# Shaping an antibody against a bacterial TNase-like domain-containing protein

Target, a bacterial TNase-like domain-containing protein: MARKETVKKIVDGDTIETSVRKRPIRIEGIDTPEKGKPGYSEAKQALGKLLKGEKVTVTPVATDQYGRTVAKVKLGNALVNNLMKKHQKK

Starting antibody Fv (heavy chain HC and light chain LC, each numbered sequentially): VH: QVQLVQSGAEMKKPGSSVKVSCKASGGSLYRDPTDWVRQAPGQGLEWMGGISLFLDIIKYAEKFQGRLTITADRATNTAYMELSSLRFEDTAIYYCARRELKKYDGKMGFYWGQGTLVTVSS VL: DIVMTQSPLSLPVTPGEPASISCRSNQSLVNSDGFILLNWYLQRPGQSPQVLIYFASRRQPGVPDRFSGSGSGTDFTLKISRVEAEDVGVYYCMQFLQLPFTFGPGTKVDIK

Co-folded model of the target and the binder:
């Protein structure tokens, strides 16, 4: 079920925390560099410019046993993974 | 496709410790959690504990608290469990299992190691 | 702890016929996003467990479509529409809504 959620923290270039849930949301459709790999800081900063403090639409598609969620995330009508294409992990 | 390869069978005496490794051929130990499950002879499956490096979480079932240590080495993509103060009832096959959150279509990866038989006898 | 039960505990089958296995939890397995946090596993003789069904009804890729899962909050069913010889083994349900994660006792499926 899609819900509006306020982005509270940018964890990395494909992962955010929101006001609604305790565990992070992984943005479906993109895989950016992990912490400690080249490109991590650039991807994290780019996602921060797009989303920090913004309200986004979150549509969960999967979850793990420790509460992490994979979701489609939209800023307005735009899928965030499309906005982050150039930061995709090689 | 991820493959999990565990260390070989162990023969142990009561009171000793055993360390079992679980090396992945792919995927990310940093992003994807690893759980440990055991199976005593002729019995069902029992969750022991798990680790998520991404979430900085290590959890143990209460019955193993104080005897079980789960660690992970991100550089070698290898998870470990160590069970101390072994008893005869700890004789079991020990499995590692990894659950991968895939980035598309809500799909999940589920991978199990081949199992490691630990026999505790005098 | 969430207690998981299964019925039957032993299920003799004839190849070509349907089979059905029930799993019950003592509390709802639905999380706040509406996911049902229940998996079905098959452990064939001498092998590691493998996932057949996750989130109660989603078939793992590579699992034949004769396997299906259904259910709601506390009552779950695994169906095999037409049993084959390779389907023998022990079937477990498992909840992962809360710690400790718990398995059902298993249903042993054998050819008659």
């Amino acid at each position: 079920m899609a819900r509006k959620e306020t982005v509270k923290k940018i964890v990395d270039g494909d992962t955010i925390e929101t006001s609604v849930r305790k565990r992070p949301i992984r943005i479906e459709g993109i895989d950016t560099p992990e912490k400690g790999k080249p490109g991590y800081s650039e991807a994290k900063q780019a996602l921060g410019k797009l989303l920090k403090g913004e309200k986004v639409t979150v549509t969960p598609v999967a979850t793990d046993q420790y509460g992490r969620t994979v979701a489609k995330v939209k800023l307005g009508n735009a899928l965030v993974n499309n906005l982050m294409k150039k930061h995709q992990k090689k | 496709q991820v493959q999990l390869v565990q260390s070989g069978a162990e023969m142990k005496k009561p009171g000793s410790s055993v360390k079992v490794s679980c090396k992945a051929s792919g995927g990310s130990l940093y992003r994807d959690p690893t759980d440990w499950v055991r199976q005593a002879p002729g019995q069902g499956l029992e969750w022991m504990g798990g680790i998520s490096l991404f979430l900085d979480i290590i959890k143990y079932a209460e019955k193993f608290q104080g005897r079980l240590t789960i660690t992970a080495d991100r550089a070698t993509n290898t998870a470990y469990m160590e069970l101390s103060s072994l008893r005869f009832e700890d004789t079991a096959i020990y499995y590692c299992a990894r659950r991968e959150l895939k980035k598309y279509d809500g799909k999940m990866g589920f991978y199990w190691g081949q199992g490691t038989l630990v026999t505790v006898s005098s | 702890d969430i207690v998981m039960t299964q019925s039957p505990l032993s299920l003799p089958v004839t190849p070509g016929e349907p089979a059905s296995i029930s799993c019950r939890s003592n509390q709802s397995l639905v999380n706040s996003d509406g996911f049902i946090l229940l998996n079905w596993y098959l452990q064939r003789p001498g092998q590691s467990p493998q996932v057949l069904i996750y989130f109660a009804s989603r078939r793992q890729p590579g699992v034949p479509d004769r396997f299906s899962g259904s259910g709601s909050g506390t009552d779950f069913t695994l169906k095999i529409s037409r049993v084959e010889a390779e389907d023998v083994g022990v079937y477990y349900c498992m909840q992962f809504l809360q710690l400790p994660f718990t398995f059902g006792p298993g249903t042993k499926v054998d050819i008659k």

Every structure and binding verdict here comes from computation, not from experiment.

## The light-chain edge and the loop around target Y66

Is it correct to say that the LC D33→F mutant outperforms the starting design? No, it is predicted to bind less well. LC D33 forms a salt bridge with target R21 and rests against target P60. Phenylalanine only leans on the arginine, which suggests that a nonpolar contact is a poor substitute for the charge pair. The starting design remains the running best.

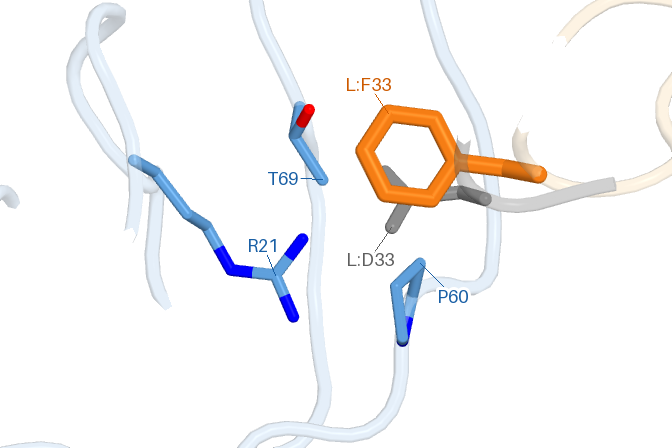
LC D33→F beside target R21, P60 and T69, with the old side chain gray, the new one orange and target residues blue. Here and below, any dashes link polar atoms that lie close in one sampled model; the text follows the consensus of the predictions, so the two can differ.

Does the mutant with HC D35→Y and HC L101→F lose or gain affinity? It loses a great deal of predicted affinity and is dropped. HC D35 hydrogen-bonds to target Q65 and Y66, whereas tyrosine merely lies against Y66. HC L101 fits among target A62, T63, D64, R68 and V70, of which phenylalanine keeps only V70. Either ring may be too bulky for its site.

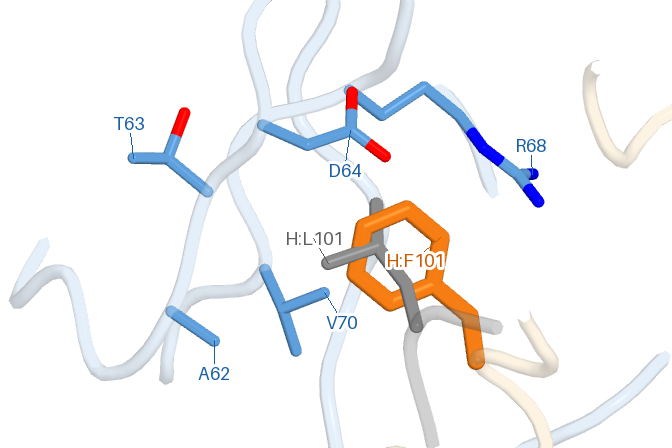
HC L101→F with target A62, T63, D64, R68 and V70.

What is the binding consequence of HC S52→G, HC L55→I, HC Y104→N and LC F96→N? Predicted binding is essentially unaltered, so the running best stays. HC I55 retains target P24 and Y66 and adds R68, while LC N96 still meets target Q65. HC G52 gives up only a marginal contact, and HC N104 loosens its hold on target G29. Small gains and losses may cancel.

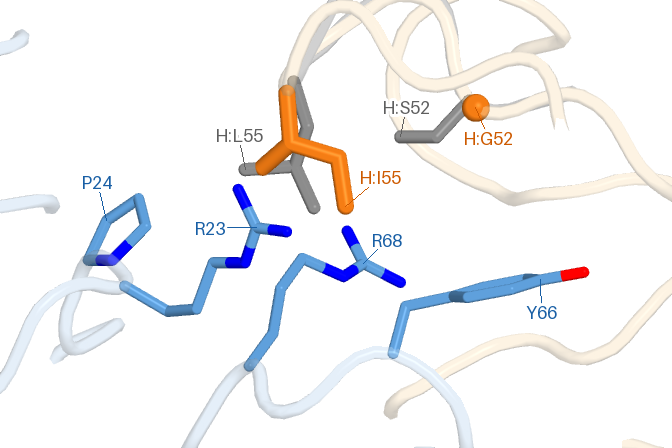
HC L55→I and HC S52→G near target R23, P24, Y66 and R68.

Does combining HC S28→W, HC L101→G, LC N31→S and LC F101→L outperform the running best? No, it underperforms in the prediction and is set aside. Glycine removes all the packing of HC L101, a plausible cost, though not one isolated here. HC W28 trades a hydrogen bond to target E34 for packing against E34 and K89, LC L101 loses target Y66, and LC S31 no longer brushes target T63.

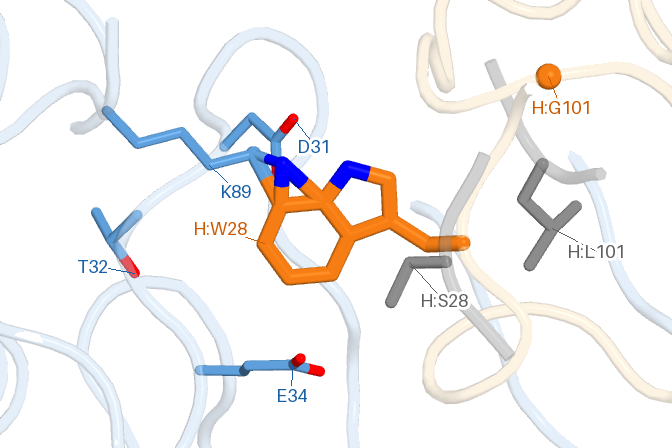
HC L101→G and HC S28→W, with the old binder laid onto the new pose, near target D31, T32, E34 and K89.

Could you say whether HC P33→N with HC R99→Q loses or gains affinity? It gains predicted affinity and becomes the running best. HC P33 simply sits against target Y66; asparagine keeps that contact, reaches Q65 and hydrogen-bonds to target D64 and R68. HC Q99 still meets target Q65, now bonding to its backbone and touching D64. The amides seem to suit this polar loop, together outweighing a lost salt bridge between HC D32 and target R68.

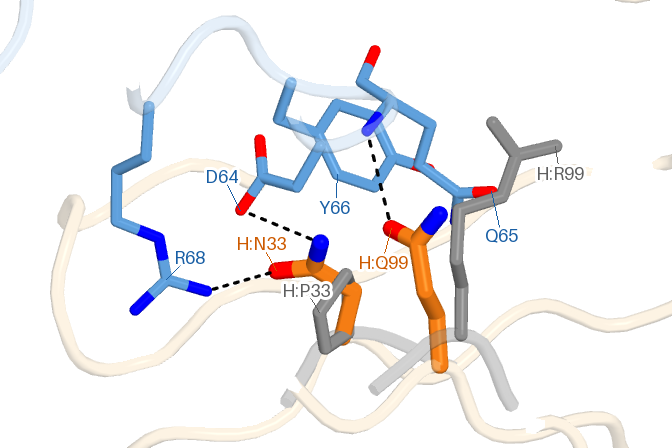
HC P33→N and HC R99→Q against target D64, Q65, Y66 and R68.

## CDR-H2, CDR-L2 and neighbouring contacts

How would you summarise the effect of HC S52→L with HC I57→N? Modelled binding is sharply reduced, and neither mutation is kept. HC L52 presses on target Y66 and R68, which serine only grazes, while HC N57 gives up most of isoleucine's contact with Y66. HC N33 also loses its hydrogen bonds to target D64 and R68, so the larger leucine may be crowding that network.

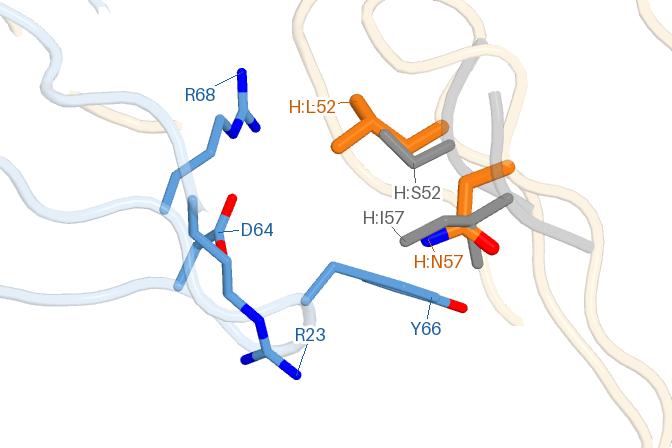
HC S52→L and HC I57→N near target R23, D64, Y66 and R68.

Is it true that the mutant with HC D35→S and HC L55→D beats the running best? No, it is expected to bind more weakly and is discarded. HC S35 keeps the hydrogen bond to target Q65 but not the one to Y66. HC D55 gains a salt bridge with target R23 at the expense of leucine's packing against P24, Y66 and R68. The new charge pair apparently cannot cover the combined losses.

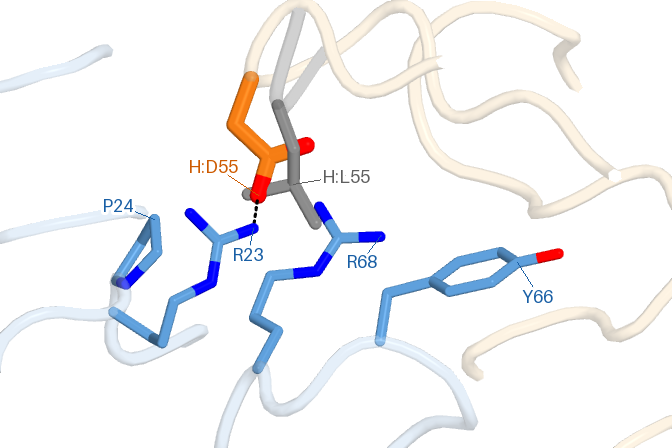
HC L55→D with target R23, P24, Y66 and R68.

Is affinity lost or gained with LC F55→L? The model predicts a gain, and this mutant becomes the running best. Phenylalanine contacts target A62 and T63; leucine keeps only A62, while HC M108 now settles against T63. This lone mutation earns the credit, although the contacts do not clearly explain why. Perhaps a smaller side chain lets the surrounding loops seat better.

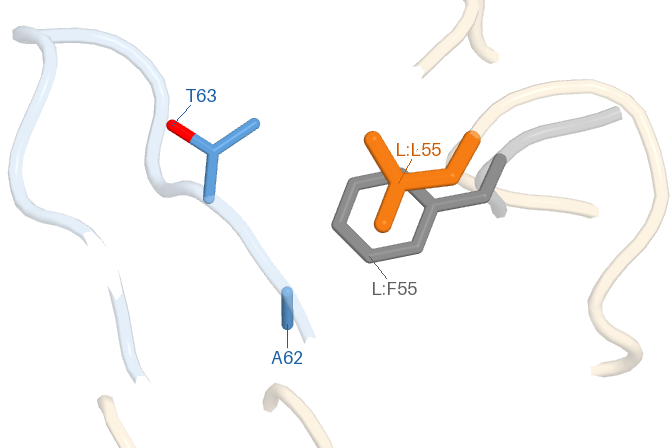
LC F55→L beside target A62 and T63.

What happens to binding with HC N33→P, HC F54→A, LC F96→L and LC F101→L? Computed binding is reduced, so the running best holds. Proline cannot make the hydrogen bonds from HC N33 to target D64 and R68, and alanine forfeits the contacts of HC F54 with target V11, T15 and R68. Both LC leucines still meet target Q65, though LC L101 loses Y66. The HC losses look more serious, but the effects are not separated.

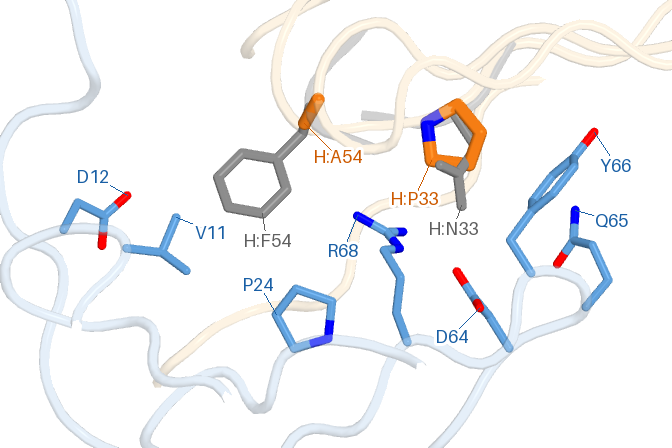
HC N33→P and HC F54→A near target V11, D64, Y66 and R68.

## The acidic patch and the aromatic contacts

Does the mutant with HC R31→K, HC L101→I, HC D105→N and LC L99→F outperform the running best? Yes, it is predicted to bind better, and all four mutations are carried forward. HC K31 keeps arginine's salt bridges to target D12 and D14 but drops those to D31 and E34. HC I101 meets the same residues as leucine.

Two glancing contacts become firmer: the backbone of HC N105 hydrogen-bonds to target E28, and LC F99 lies against target Y66. That tyrosine also gains a hydrogen bond with the backbone of HC I51. Enclosing it more fully and removing a negative charge near target E28 may both help, but no single mutation can claim the gain.

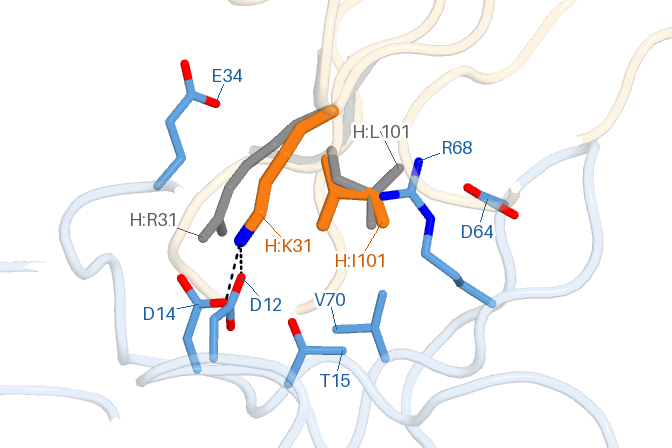
HC R31→K and HC L101→I with target D12, D14, E34, D64, R68 and V70.

Does LC F101→L on its own lose or gain affinity? Neither, according to the prediction, so phenylalanine stays. The ring contacts target Q65 and Y66, whereas leucine only skims Q65. New contacts from HC K31 to target E34 and from LC F96 to target D64 may compensate. This hints that the earlier mutants containing LC F101→L suffer mainly from their other changes.

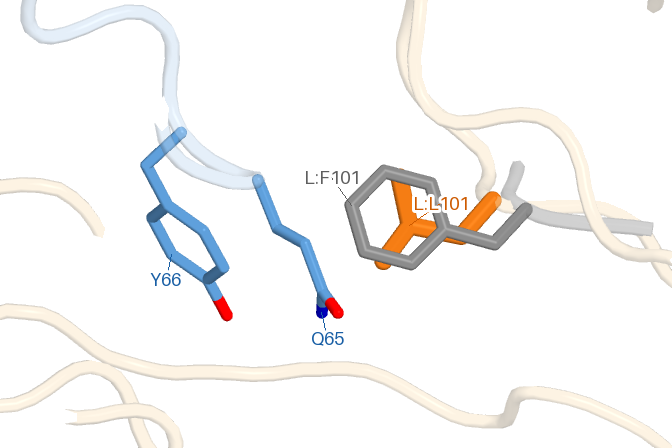
LC F101→L beside target Q65 and Y66.

What does LC F35→Y mean for binding? Predicted binding is about the same, and the mutation is not adopted. Both rings lie along target P60, V61, A62 and T63, and tyrosine adds hydrogen bonds to the backbone of P60, V61 and A62. Polar groups must shed water to bond at an interface, which may be why the additions bring no clear benefit.

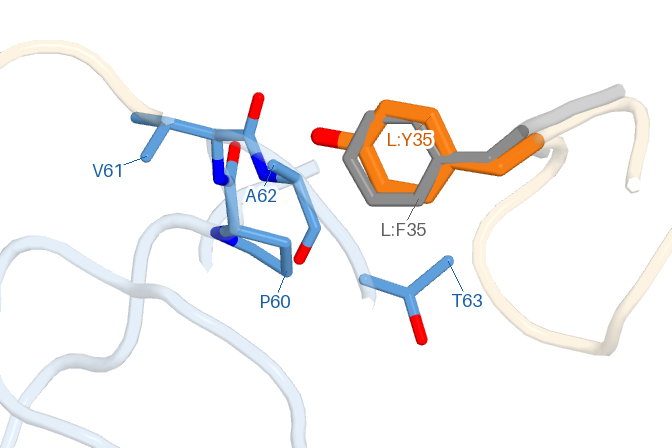
LC F35→Y along target P60, V61, A62 and T63.

Is it correct that HC Q99→R with LC F99→L improves on the running best? No, predicted binding is far worse, and both reversions are rejected. HC R99 still touches target D64 and Q65, but bonds to the side chain of Q65 instead of its backbone. LC L99 hardly reaches target Y66, which also loses the HC I51 hydrogen bond and packing from HC D35 and HC S52. A looser grip on that tyrosine is a likely cause.

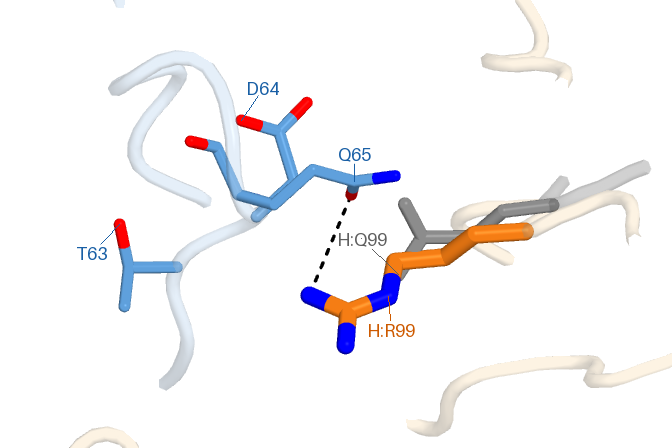
HC Q99→R near target T63, D64 and Q65.

Would HC L55→F lose or gain affinity? The model shows neither gain nor loss, and leucine is retained. Phenylalanine preserves the contacts with target P24, Y66 and R68 and adds G67, while HC K31 swaps a salt bridge with target D12 for one with target D31. Together with the earlier isoleucine, this suggests that HC position 55 accepts several hydrophobic shapes.

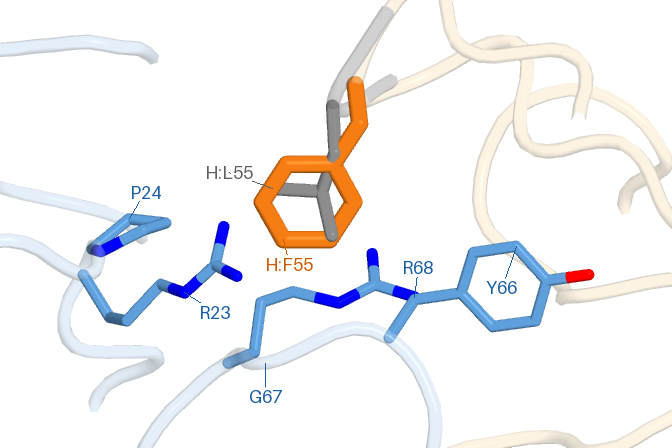
HC L55→F with target R23, P24, Y66, G67 and R68.

## CDR-H1 and the surroundings of target Q65

How does binding respond to HC S28→D, HC Y30→D, HC N33→D and HC F54→G? It is greatly reduced in the prediction, and the mutant is dropped. HC D28 replaces a hydrogen bond to target E34 with a nearby like charge, and HC D30 abandons the packing on E34. HC D33 pairs with target R68 but sits close to acidic D64. Glycine strips away the HC F54 ring from target V11, T15 and R68. Repulsion and lost packing probably add up.

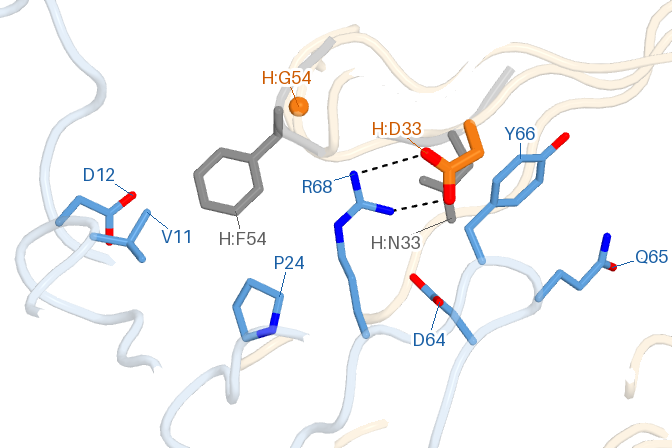
HC N33→D and HC F54→G near target V11, D12, D64, Y66 and R68.

Does the mutant with LC L55→F and LC F101→N surpass the running best? No, its computed binding is far weaker, so neither change is kept. LC F55 regains target T63, while LC N101 exchanges packing against target Q65 and Y66 for a hydrogen bond to Q65. HC I101 loses target R26 and D64, and LC N39 loses its bond to Q65. The result fits the earlier preference for LC L55, though the polar LC N101 may contribute too.

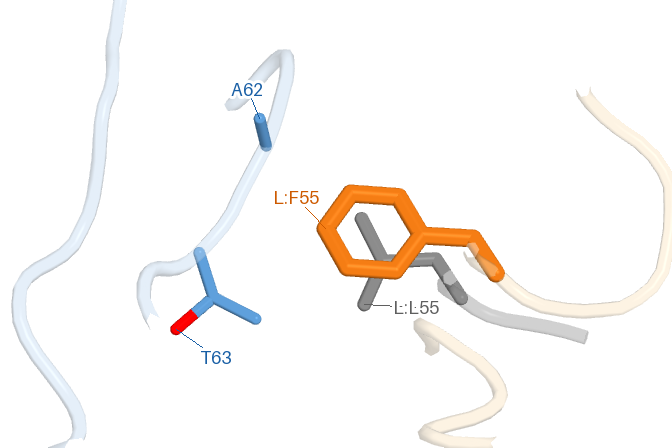
LC L55→F beside target A62 and T63.

Is affinity lost or gained with HC N33→Q, HC Y104→N, HC F110→L and LC N39→S? Predicted affinity falls, and the running best stands. HC Q33 keeps the hydrogen bond to target R68 but misses D64, perhaps because it is too long. LC S39 loses the bond to target Q65, and HC N104 loses the packing on target G29. HC position 110 only grazes target Q65 either way.

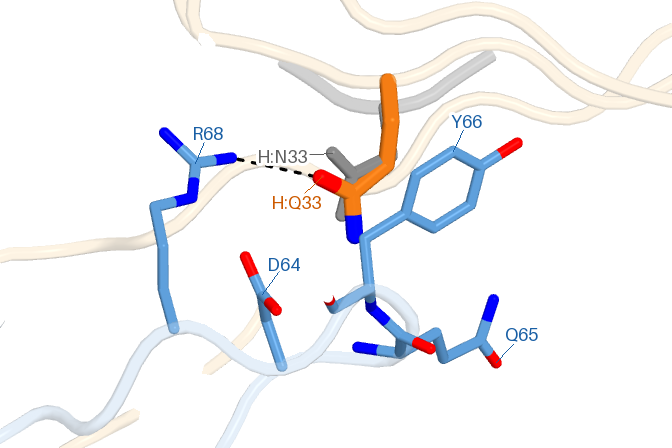
HC N33→Q with target D64, Q65, Y66 and R68.

## The interface as a whole

The overall best design carries HC R31→K, HC P33→N, HC R99→Q, HC L101→I, HC D105→N, LC F55→L and LC L99→F. It is predicted to bind far better than the starting design.

Its sequence is: VH: QVQLVQSGAEMKKPGSSVKVSCKASGGSLYKDNTDWVRQAPGQGLEWMGGISLFLDIIKYAEKFQGRLTITADRATNTAYMELSSLRFEDTAIYYCARQEIKKYNGKMGFYWGQGTLVTVSS VL: DIVMTQSPLSLPVTPGEPASISCRSNQSLVNSDGFILLNWYLQRPGQSPQVLIYLASRRQPGVPDRFSGSGSGTDFTLKISRVEAEDVGVYYCMQFLQFPFTFGPGTKVDIK

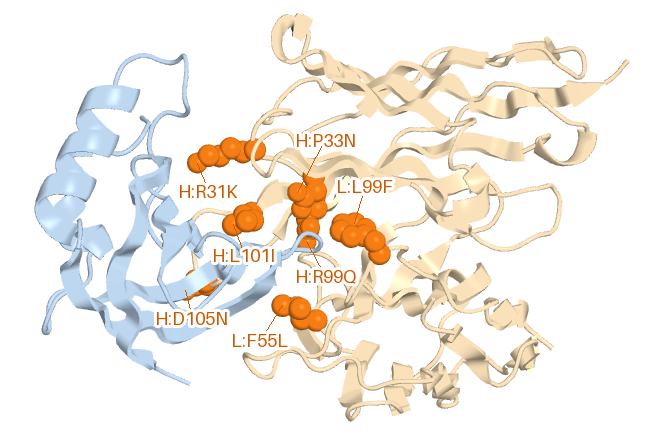
The whole final complex, with the target pale blue, the binder pale orange and side chains that differ from the start as orange spheres.

The predictions favor a binder that surrounds the target's D64 to R68 stretch with both hydrogen bonds and packing. The neutral amides HC N33 and HC Q99, introduced together, supply polar contacts alongside HC D35 and LC N39. Target Y66 is enclosed by HC L55, HC I57, LC F99 and LC F101. A hydrophobic side chain appears to matter more than its exact shape at HC 55 and LC 101.

Around that centre, the models favor leucine or isoleucine at HC 101, the HC F54 ring against target V11 and T15, and leucine over phenylalanine at LC 55. Either phenylalanine or tyrosine serves at LC 35. Charges are complementary in the best design, with a basic residue at HC 31 facing target D12 and D14, and LC D33 facing target R21.

The predictions discourage bulky replacements at HC 35, HC 52 and HC 101, cutting away the side chains at HC 54 or HC 101, and adding acids near target E34 or D64. These warnings come from combined mutations, so each is tentative. A new hydrogen bond or salt bridge does not by itself promise better predicted binding, especially when it displaces good packing.